Nanobody mutants against a Nocardia PPOX class enzyme

The target is a PPOX class probable F420-dependent enzyme from Nocardia, and the sequence used may be just one domain of it.

Target sequence: MALTLQERQEFLAQPHIGALAVAVAPDRAPLNVPIWYQYEPGGELWILTGVESVKLRRLRDAGRFSLMAQVLEPTVRYVTAEGPITRVEPMTDAMHREMAARYLPPDKVDPYLKFAESHGDQVAVFMRPEKWLSADLGDLSELG

Starting nanobody (VHH) sequence: EVQLVESGGGLVQAGGSLRLSCVASGITLSKRFLAWYRQPPGNERDWVATILDDSTYYADSVKGRFTVSRDNAKNTLYLQMNSLEPEDTATYYCWDLKNKIWGQGTLVTVSS

Predicted structure:
Amino acid sequence: MALTLQERQEFLAQPHIGALAVAVAPDRAPLNVPIWYQYEPGGELWILTGVESVKLRRLRDAGRFSLMAQVLEPTVRYVTAEGPITRVEPMTDAMHREMAARYLPPDKVDPYLKFAESHGDQVAVFMRPEKWLSADLGDLSELG
Amino acid sequence: EVQLVESGGGLVQAGGSLRLSCVASGITLSKRFLAWYRQPPGNERDWVATILDDSTYYADSVKGRFTVSRDNAKNTLYLQMNSLEPEDTATYYCWDLKNKIWGQGTLVTVSS
Repeated sequence: MALTLQERQEFLAQPHIGALAVAVAPDRAPLNVPIWYQYEPGGELWILTGVESVKLRRLRDAGRFSLMAQVLEPTVRYVTAEGPITRVEPMTDAMHREMAARYLPPDKVDPYLKFAESHGDQVAVFMRPEKWLSADLGDLSELG
Repeated sequence: EVQLVESGGGLVQAGGSLRLSCVASGITLSKRFLAWYRQPPGNERDWVATILDDSTYYADSVKGRFTVSRDNAKNTLYLQMNSLEPEDTATYYCWDLKNKIWGQGTLVTVSS
């Protein structure tokens, strides 16, 4: 069963590990890696990546990306959103903390931010979701 | 000694144009990533535009009206602002990601 738009947006608003997909060349499979993301319903989806990273180069060249997230509980579900990149900004301390706090327990946020200081300059890459794919496969533990 | 200096601000009538410049001294501007921000009176600093290598990105509020560019030979970042509106009134800053510095800002006032 496909999810409604509201259900898709609410799903991505929760901190799932995303699968980032970015087109590369016609004879190459897409770049496909796990990534943290931020999303609020009705808004743009954003990710953080290093300014010198392969990810940023591929994102810039493609001009768009896809992000999928999934869960197994309480039902098996996934949501994919894809669209054009709309803005690229320097990562601020507030963005970095917001992203870390979304995925880490409170007592791990400051240690993580200190650890991350050695990773070089980062940017925030924003995407406007334009196309969605989703499914709810139900509680598969009850198949009989 | 090491600084970014914005210029080109001023008072302009709605519908008018201004070109802002950001000149670096004591350093070379980042070849990869530069940005413009603005701070409206009494508000927080908002992102306006980014230049990343050959690509440009704009806030929705300025798309189609503003153009960011750079001249590496002159060590200068530009912001061309057309069809100005009173809502564009702000102090405009350039940001160099590599050197992690702001300029002092240049005030743009758009009168109705």

The target's site lay across a strand running from Thr86 to Pro90, a second strand carrying Val123, a helix bearing Leu56 and Arg60, and loops containing Val51 and Asp121. Both chains are numbered sequentially, without an antibody numbering scheme. Every structure and outcome here reflects how a prediction model saw the interface, and none was measured in a lab.

At the start, the binder's Phe33, Trp47, Thr50 and Tyr57 lay along the first strand, while its Tyr37 and Trp95 covered target Pro90. Binder Arg32, Asp53 and Lys100 formed salt bridges with target Glu52, Arg60 and Asp121, respectively. Each mutant was made from the best design so far, the incumbent, and compared with it.

T50F was predicted to weaken binding. Binder Thr50, in CDR2, had rested against target Val88 and hydrogen-bonded to its backbone, whereas the mutant could not be placed with confidence. Phenylalanine lacks the hydroxyl and needs much more room, and either difference may have mattered this close to the strand.

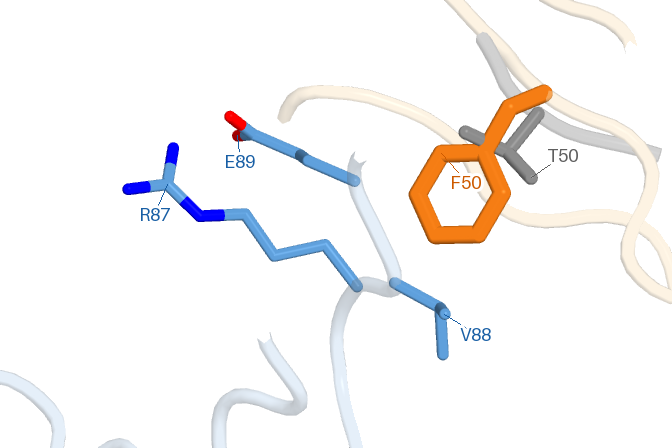
T50F overlaid on the earlier pose near target Arg87, Val88 and Glu89, with the old side chain in gray, the new one in orange and target residues in blue. The close-ups each come from a single predicted structure, whose polar contacts are dashed; only those that persist from model to model count as bonds in the text.

With R32G+T50N, the modelled interaction got weaker. Binder Arg32, in CDR1, had hydrogen-bonded to the backbone of target Val51 and paired with Glu52, though it also sat near the like charge of Arg60. Glycine offers no side chain for those bonds, and asparagine may not reproduce the geometry of Thr50. No reliable pose emerged, and the two effects could not be separated.

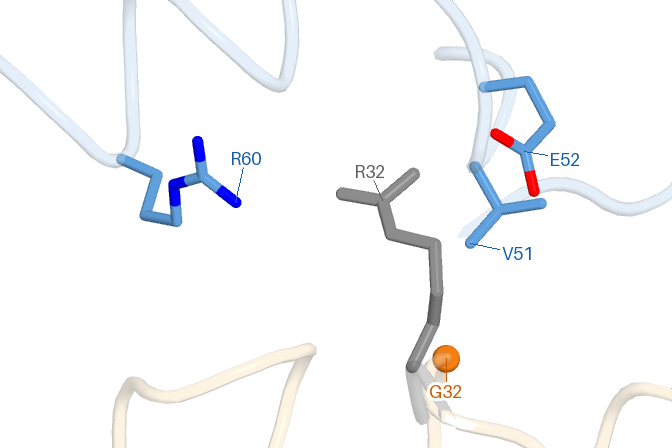
R32G overlaid on the earlier pose, with target Val51, Glu52 and Arg60.

Y58H was also predicted to weaken binding. Binder Tyr58, in CDR2, had only grazed target Thr86, and the histidine mutant's position on the target was uncertain. So marginal a contact did not explain the result.

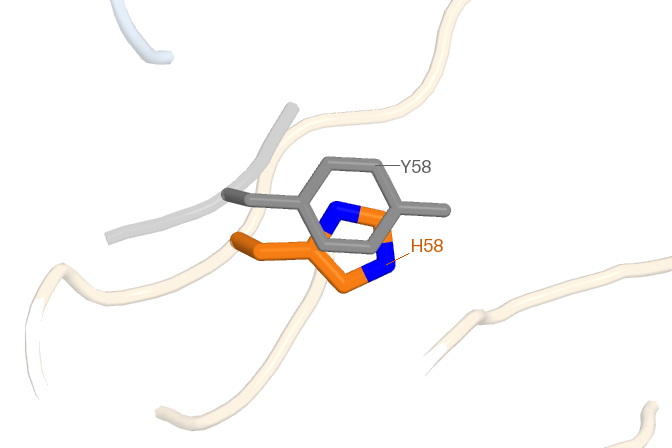
Y58H, with no target residue close enough to be drawn.

L52W+Y58H gave a weaker modelled interaction, with no dependable pose. Binder Leu52, in CDR2, had leaned on Leu56 and Arg60 of the target helix, where tryptophan may have been too bulky. However, Y58H had already been unfavorable alone, so the tryptophan's own effect remained unknown.

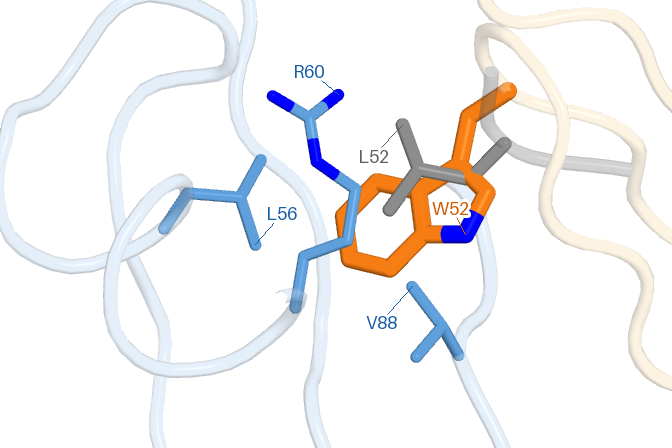
L52W beside target Leu56, Arg60 and Val88.

For S55N, the prediction was weaker binding. Binder Ser55, in CDR2, had been just within reach of target Arg60. Asparagine kept the position polar while enlarging it, but the model could not settle on a placement, and the faint original contact gave little clue why.

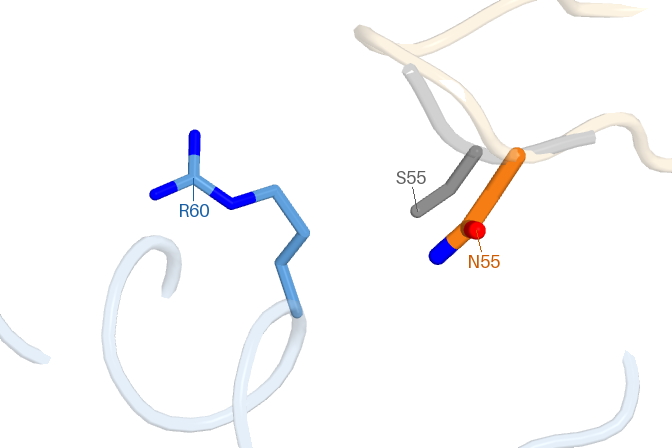
S55N near target Arg60.

R32L weakened the modelled interaction and left the pose in doubt. Leucine can make neither the hydrogen bond to target Val51 nor the salt bridge to Glu52. As with glycine here, the result suggested that the starting arrangement relied on these bonds, enough to outweigh any repulsion from target Arg60.

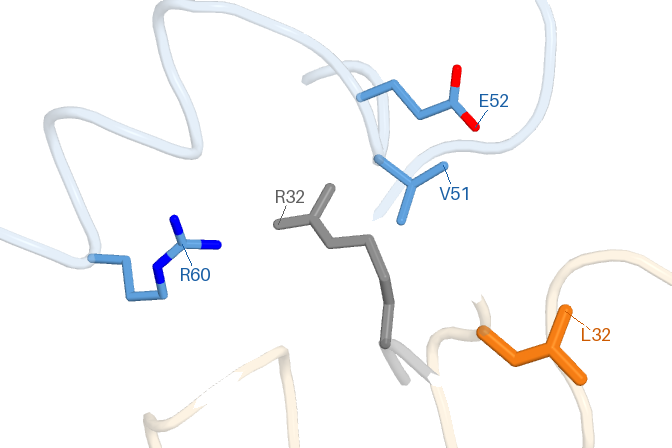
R32L with target Val51, Glu52 and Arg60.

D53N+Y58K was predicted to weaken binding greatly. Binder Asp53, in CDR2, had lain against target Arg60 in a salt bridge, and Tyr58 had skimmed Thr86. The pair removed a negative charge and added a positive one, plausibly a poor match for an arginine-rich surface. Without a trustworthy pose or either single mutant, that remained an inference.

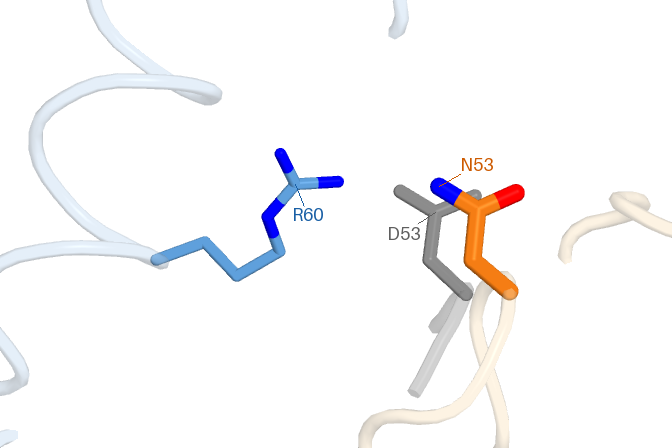
D53N overlaid on the earlier pose beside target Arg60.

After K98Y, the modelled interaction was weaker. Binder Lys98, in CDR3, had made only glancing contact with target Asp121, and the tyrosine mutant had no clear placement. A positive charge near that carboxylate may have been useful even without a close salt bridge.

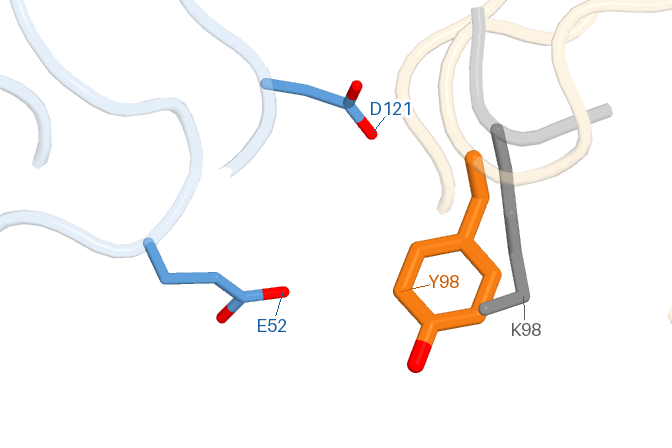
K98Y near target Glu52 and Asp121.

F33L+L97N was predicted to strengthen binding and became the incumbent. Binder Phe33, in CDR1, had spanned target Val88, Glu89, Pro90 and Val123, while the smaller leucine kept only Val123. In CDR3, Leu97 had pressed against target Val51 and Asp121, whereas asparagine just brushed Pro90 and Asp121. Binder Arg32 also lost its bonds to Val51 and Glu52, along with its unfavorable closeness to Arg60.

These mostly lost contacts did not account for the gain. Perhaps the smaller side chains let the nanobody settle differently, in a pose that no longer needed Arg32. Neither mutation could be credited individually.

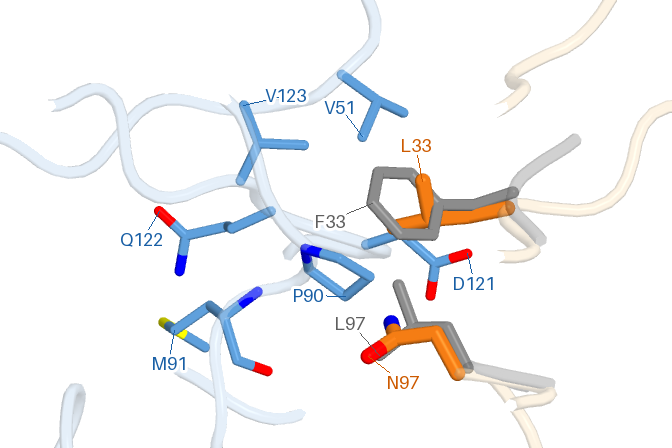
F33L+L97N, with the old binder overlaid on the new pose, among target Val51, Pro90, Met91, Asp121, Gln122 and Val123.

T50I+S55D made the modelled interaction much weaker, and no convincing pose was found. Binder Thr50 had still been bonded to the backbone of target Val88, and isoleucine keeps its branched shape but lacks the hydroxyl. Aspartate in place of Ser55 might have been expected to suit the nearby target Arg60, yet the combination showed no such benefit. Loss of the backbone bond was a plausible cause, though not an isolated one.

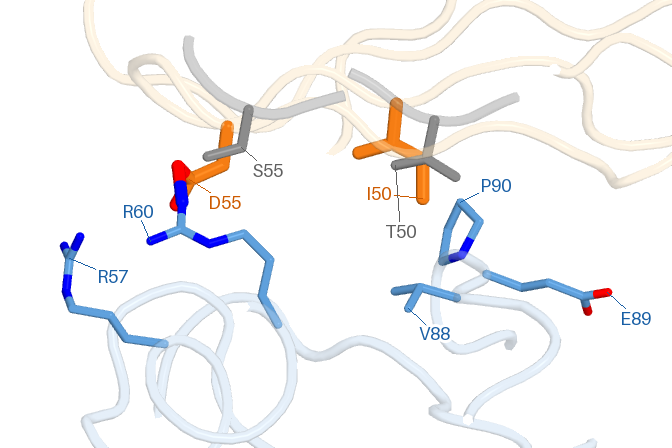
T50I+S55D with target Arg57, Arg60, Val88, Glu89 and Pro90.

L33D+L52S was likewise predicted to weaken binding sharply. Binder Leu33 had sat against target Val123, and Leu52 by now made only light contact with Val51. The mutant's pose was unresolved. Putting a carboxylate on a hydrophobic patch near target Asp121 was probably costly, although the serine may have contributed.

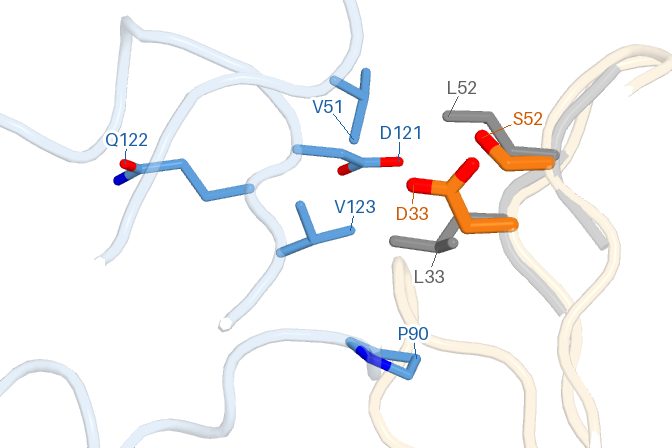
L33D+L52S overlaid on the earlier pose, with target Val51, Pro90, Asp121, Gln122 and Val123.

Y57F strengthened the modelled interaction and was carried forward. Binder Tyr57, in CDR2, had rested on target Val88, and phenylalanine kept that contact while also reaching Arg60. Dropping the hydroxyl may have let the ring fit more closely between strand and helix, where valine and the hydrocarbon stem of arginine offer nonpolar surface.

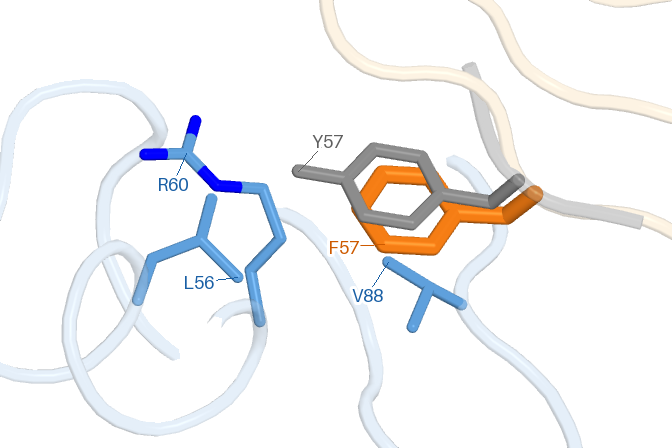
Y57F among target Leu56, Arg60 and Val88.

S55L+K98R was predicted to strengthen binding, and both mutations joined the incumbent. Binder Ser55, which had come to hydrogen-bond with target Arg60, gave way to a leucine lying along Leu56, Arg57 and Arg60. Arg98, like the lysine before it, stayed at the fringe of target Asp121. Elsewhere, binder Leu33 reached Asp121, Trp47 gained a hydrogen bond to the Val88 backbone, and Asp54 formed a salt bridge with Arg57.

Nonpolar coverage of the helix was an appealing explanation, and it fitted the poorer results with asparagine and aspartate at binder position 55. Still, the leucine was never tried without the arginine.

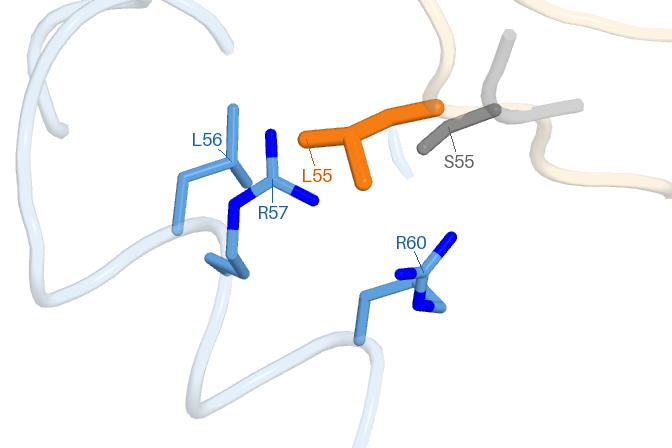
S55L alongside target Leu56, Arg57 and Arg60.

With T50P+F57Y, the modelled interaction became far weaker and the placement unreliable. Binder Thr50 had held the Val88 backbone, and Phe57 had been nestled against target Leu56, Arg60 and Val88. Proline cannot donate a hydrogen bond and can distort a strand, while tyrosine restored a hydroxyl that had been less favorable before. Both may have played a part.

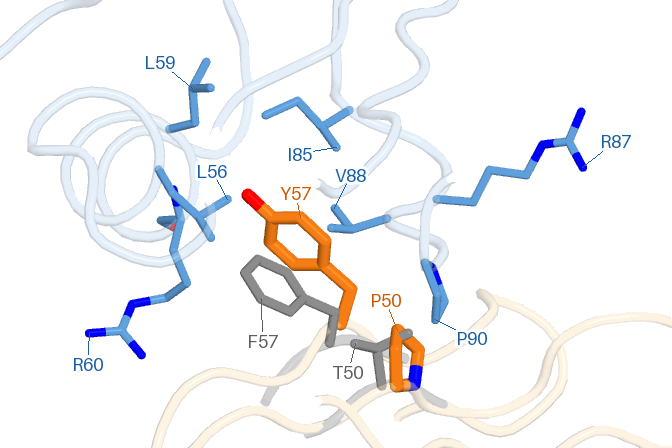
T50P+F57Y overlaid on the earlier pose, with target Leu56, Leu59, Arg60, Ile85, Arg87, Val88 and Pro90.

L52T gave a stronger modelled interaction and became the new incumbent. Both leucine and threonine at this binder position lay against target Val51. Framework Tyr37 gained contact with target Glu89, while binder Leu55 lost contact with Arg60 and Asn97 lost a hydrogen bond it had acquired to Asp121. These trades did not clearly explain the improvement. Threonine may have eased crowding while keeping a methyl group against the valine, something the earlier serine could not offer.

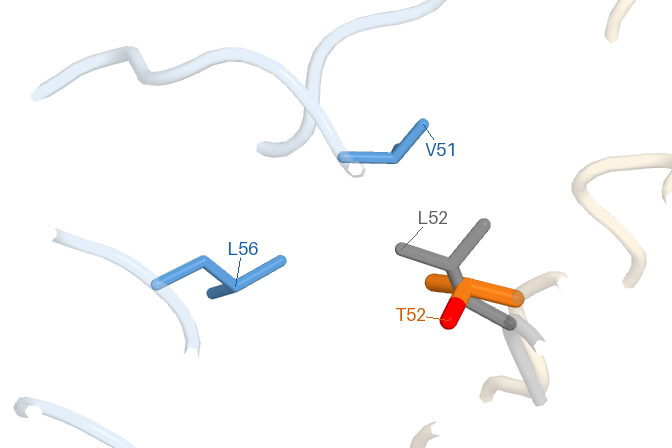
L52T near target Val51 and Leu56.

F57I was predicted to weaken binding. Isoleucine touched the same target residues as binder Phe57, namely Leu56, Arg60 and Val88, so the difference presumably lay in the quality of the fit. A flat ring may fill this space and lie against arginine better than a smaller, branched side chain. Phe57 was retained.

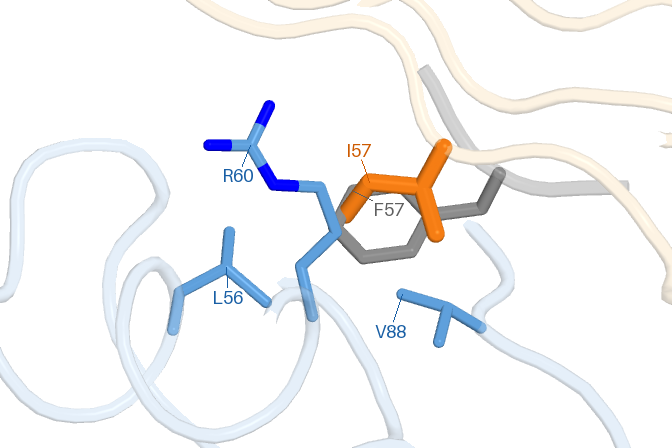
F57I among target Leu56, Arg60 and Val88.

The best design overall carried F33L+L52T+S55L+Y57F+L97N+K98R. It was predicted to bind far more strongly than the starting nanobody, and its interface was modelled with confidence.

Final sequence: EVQLVESGGGLVQAGGSLRLSCVASGITLSKRLLAWYRQPPGNERDWVATITDDLTFYADSVKGRFTVSRDNAKNTLYLQMNSLEPEDTATYYCWDNRNKIWGQGTLVTVSS

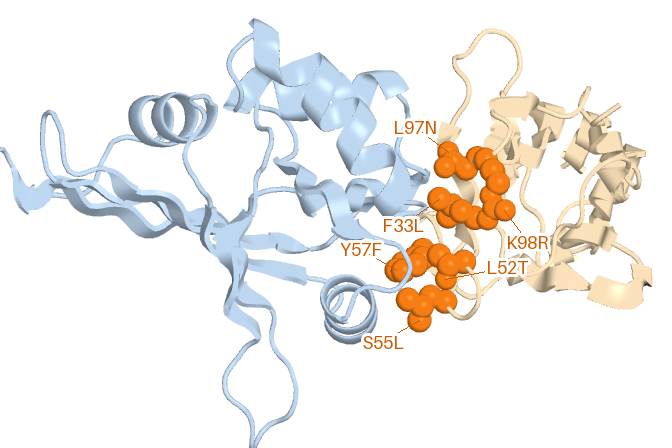
The whole final complex, with the target in pale blue, the binder in pale orange and side chains that differ from the start as orange spheres.

Taken together, the predictions favored a binder that gripped the target's Arg87 to Pro90 strand. Binder Thr50 and Trp47 hydrogen-bonded to the Val88 backbone, Tyr37 bonded to Glu89, and Ala35, Trp95 and Asn97 gathered around Pro90. A small hydroxyl-bearing residue appeared best at binder position 50, since every mutant replacing it fared worse, although only phenylalanine was tried alone.

Around the strand, the predictions favored nonpolar side chains of a suitable size. These were leucine at binder position 33 over target Val51, Pro90 and Val123, leucine at 55 along the helix, and phenylalanine at 57 between helix and strand, with a compact threonine at 52 against Val51. Complementary charges completed the final model, pairing binder Asp54 with target Arg57 and binder Arg98 with target Asp121.

The predictions disfavored tyrosine or isoleucine at binder position 57, asparagine at 55, tyrosine at 98 and, for unclear reasons, histidine at 58. Aspartate at 33 or 55 also looked worth avoiding, though that evidence came only from double mutants.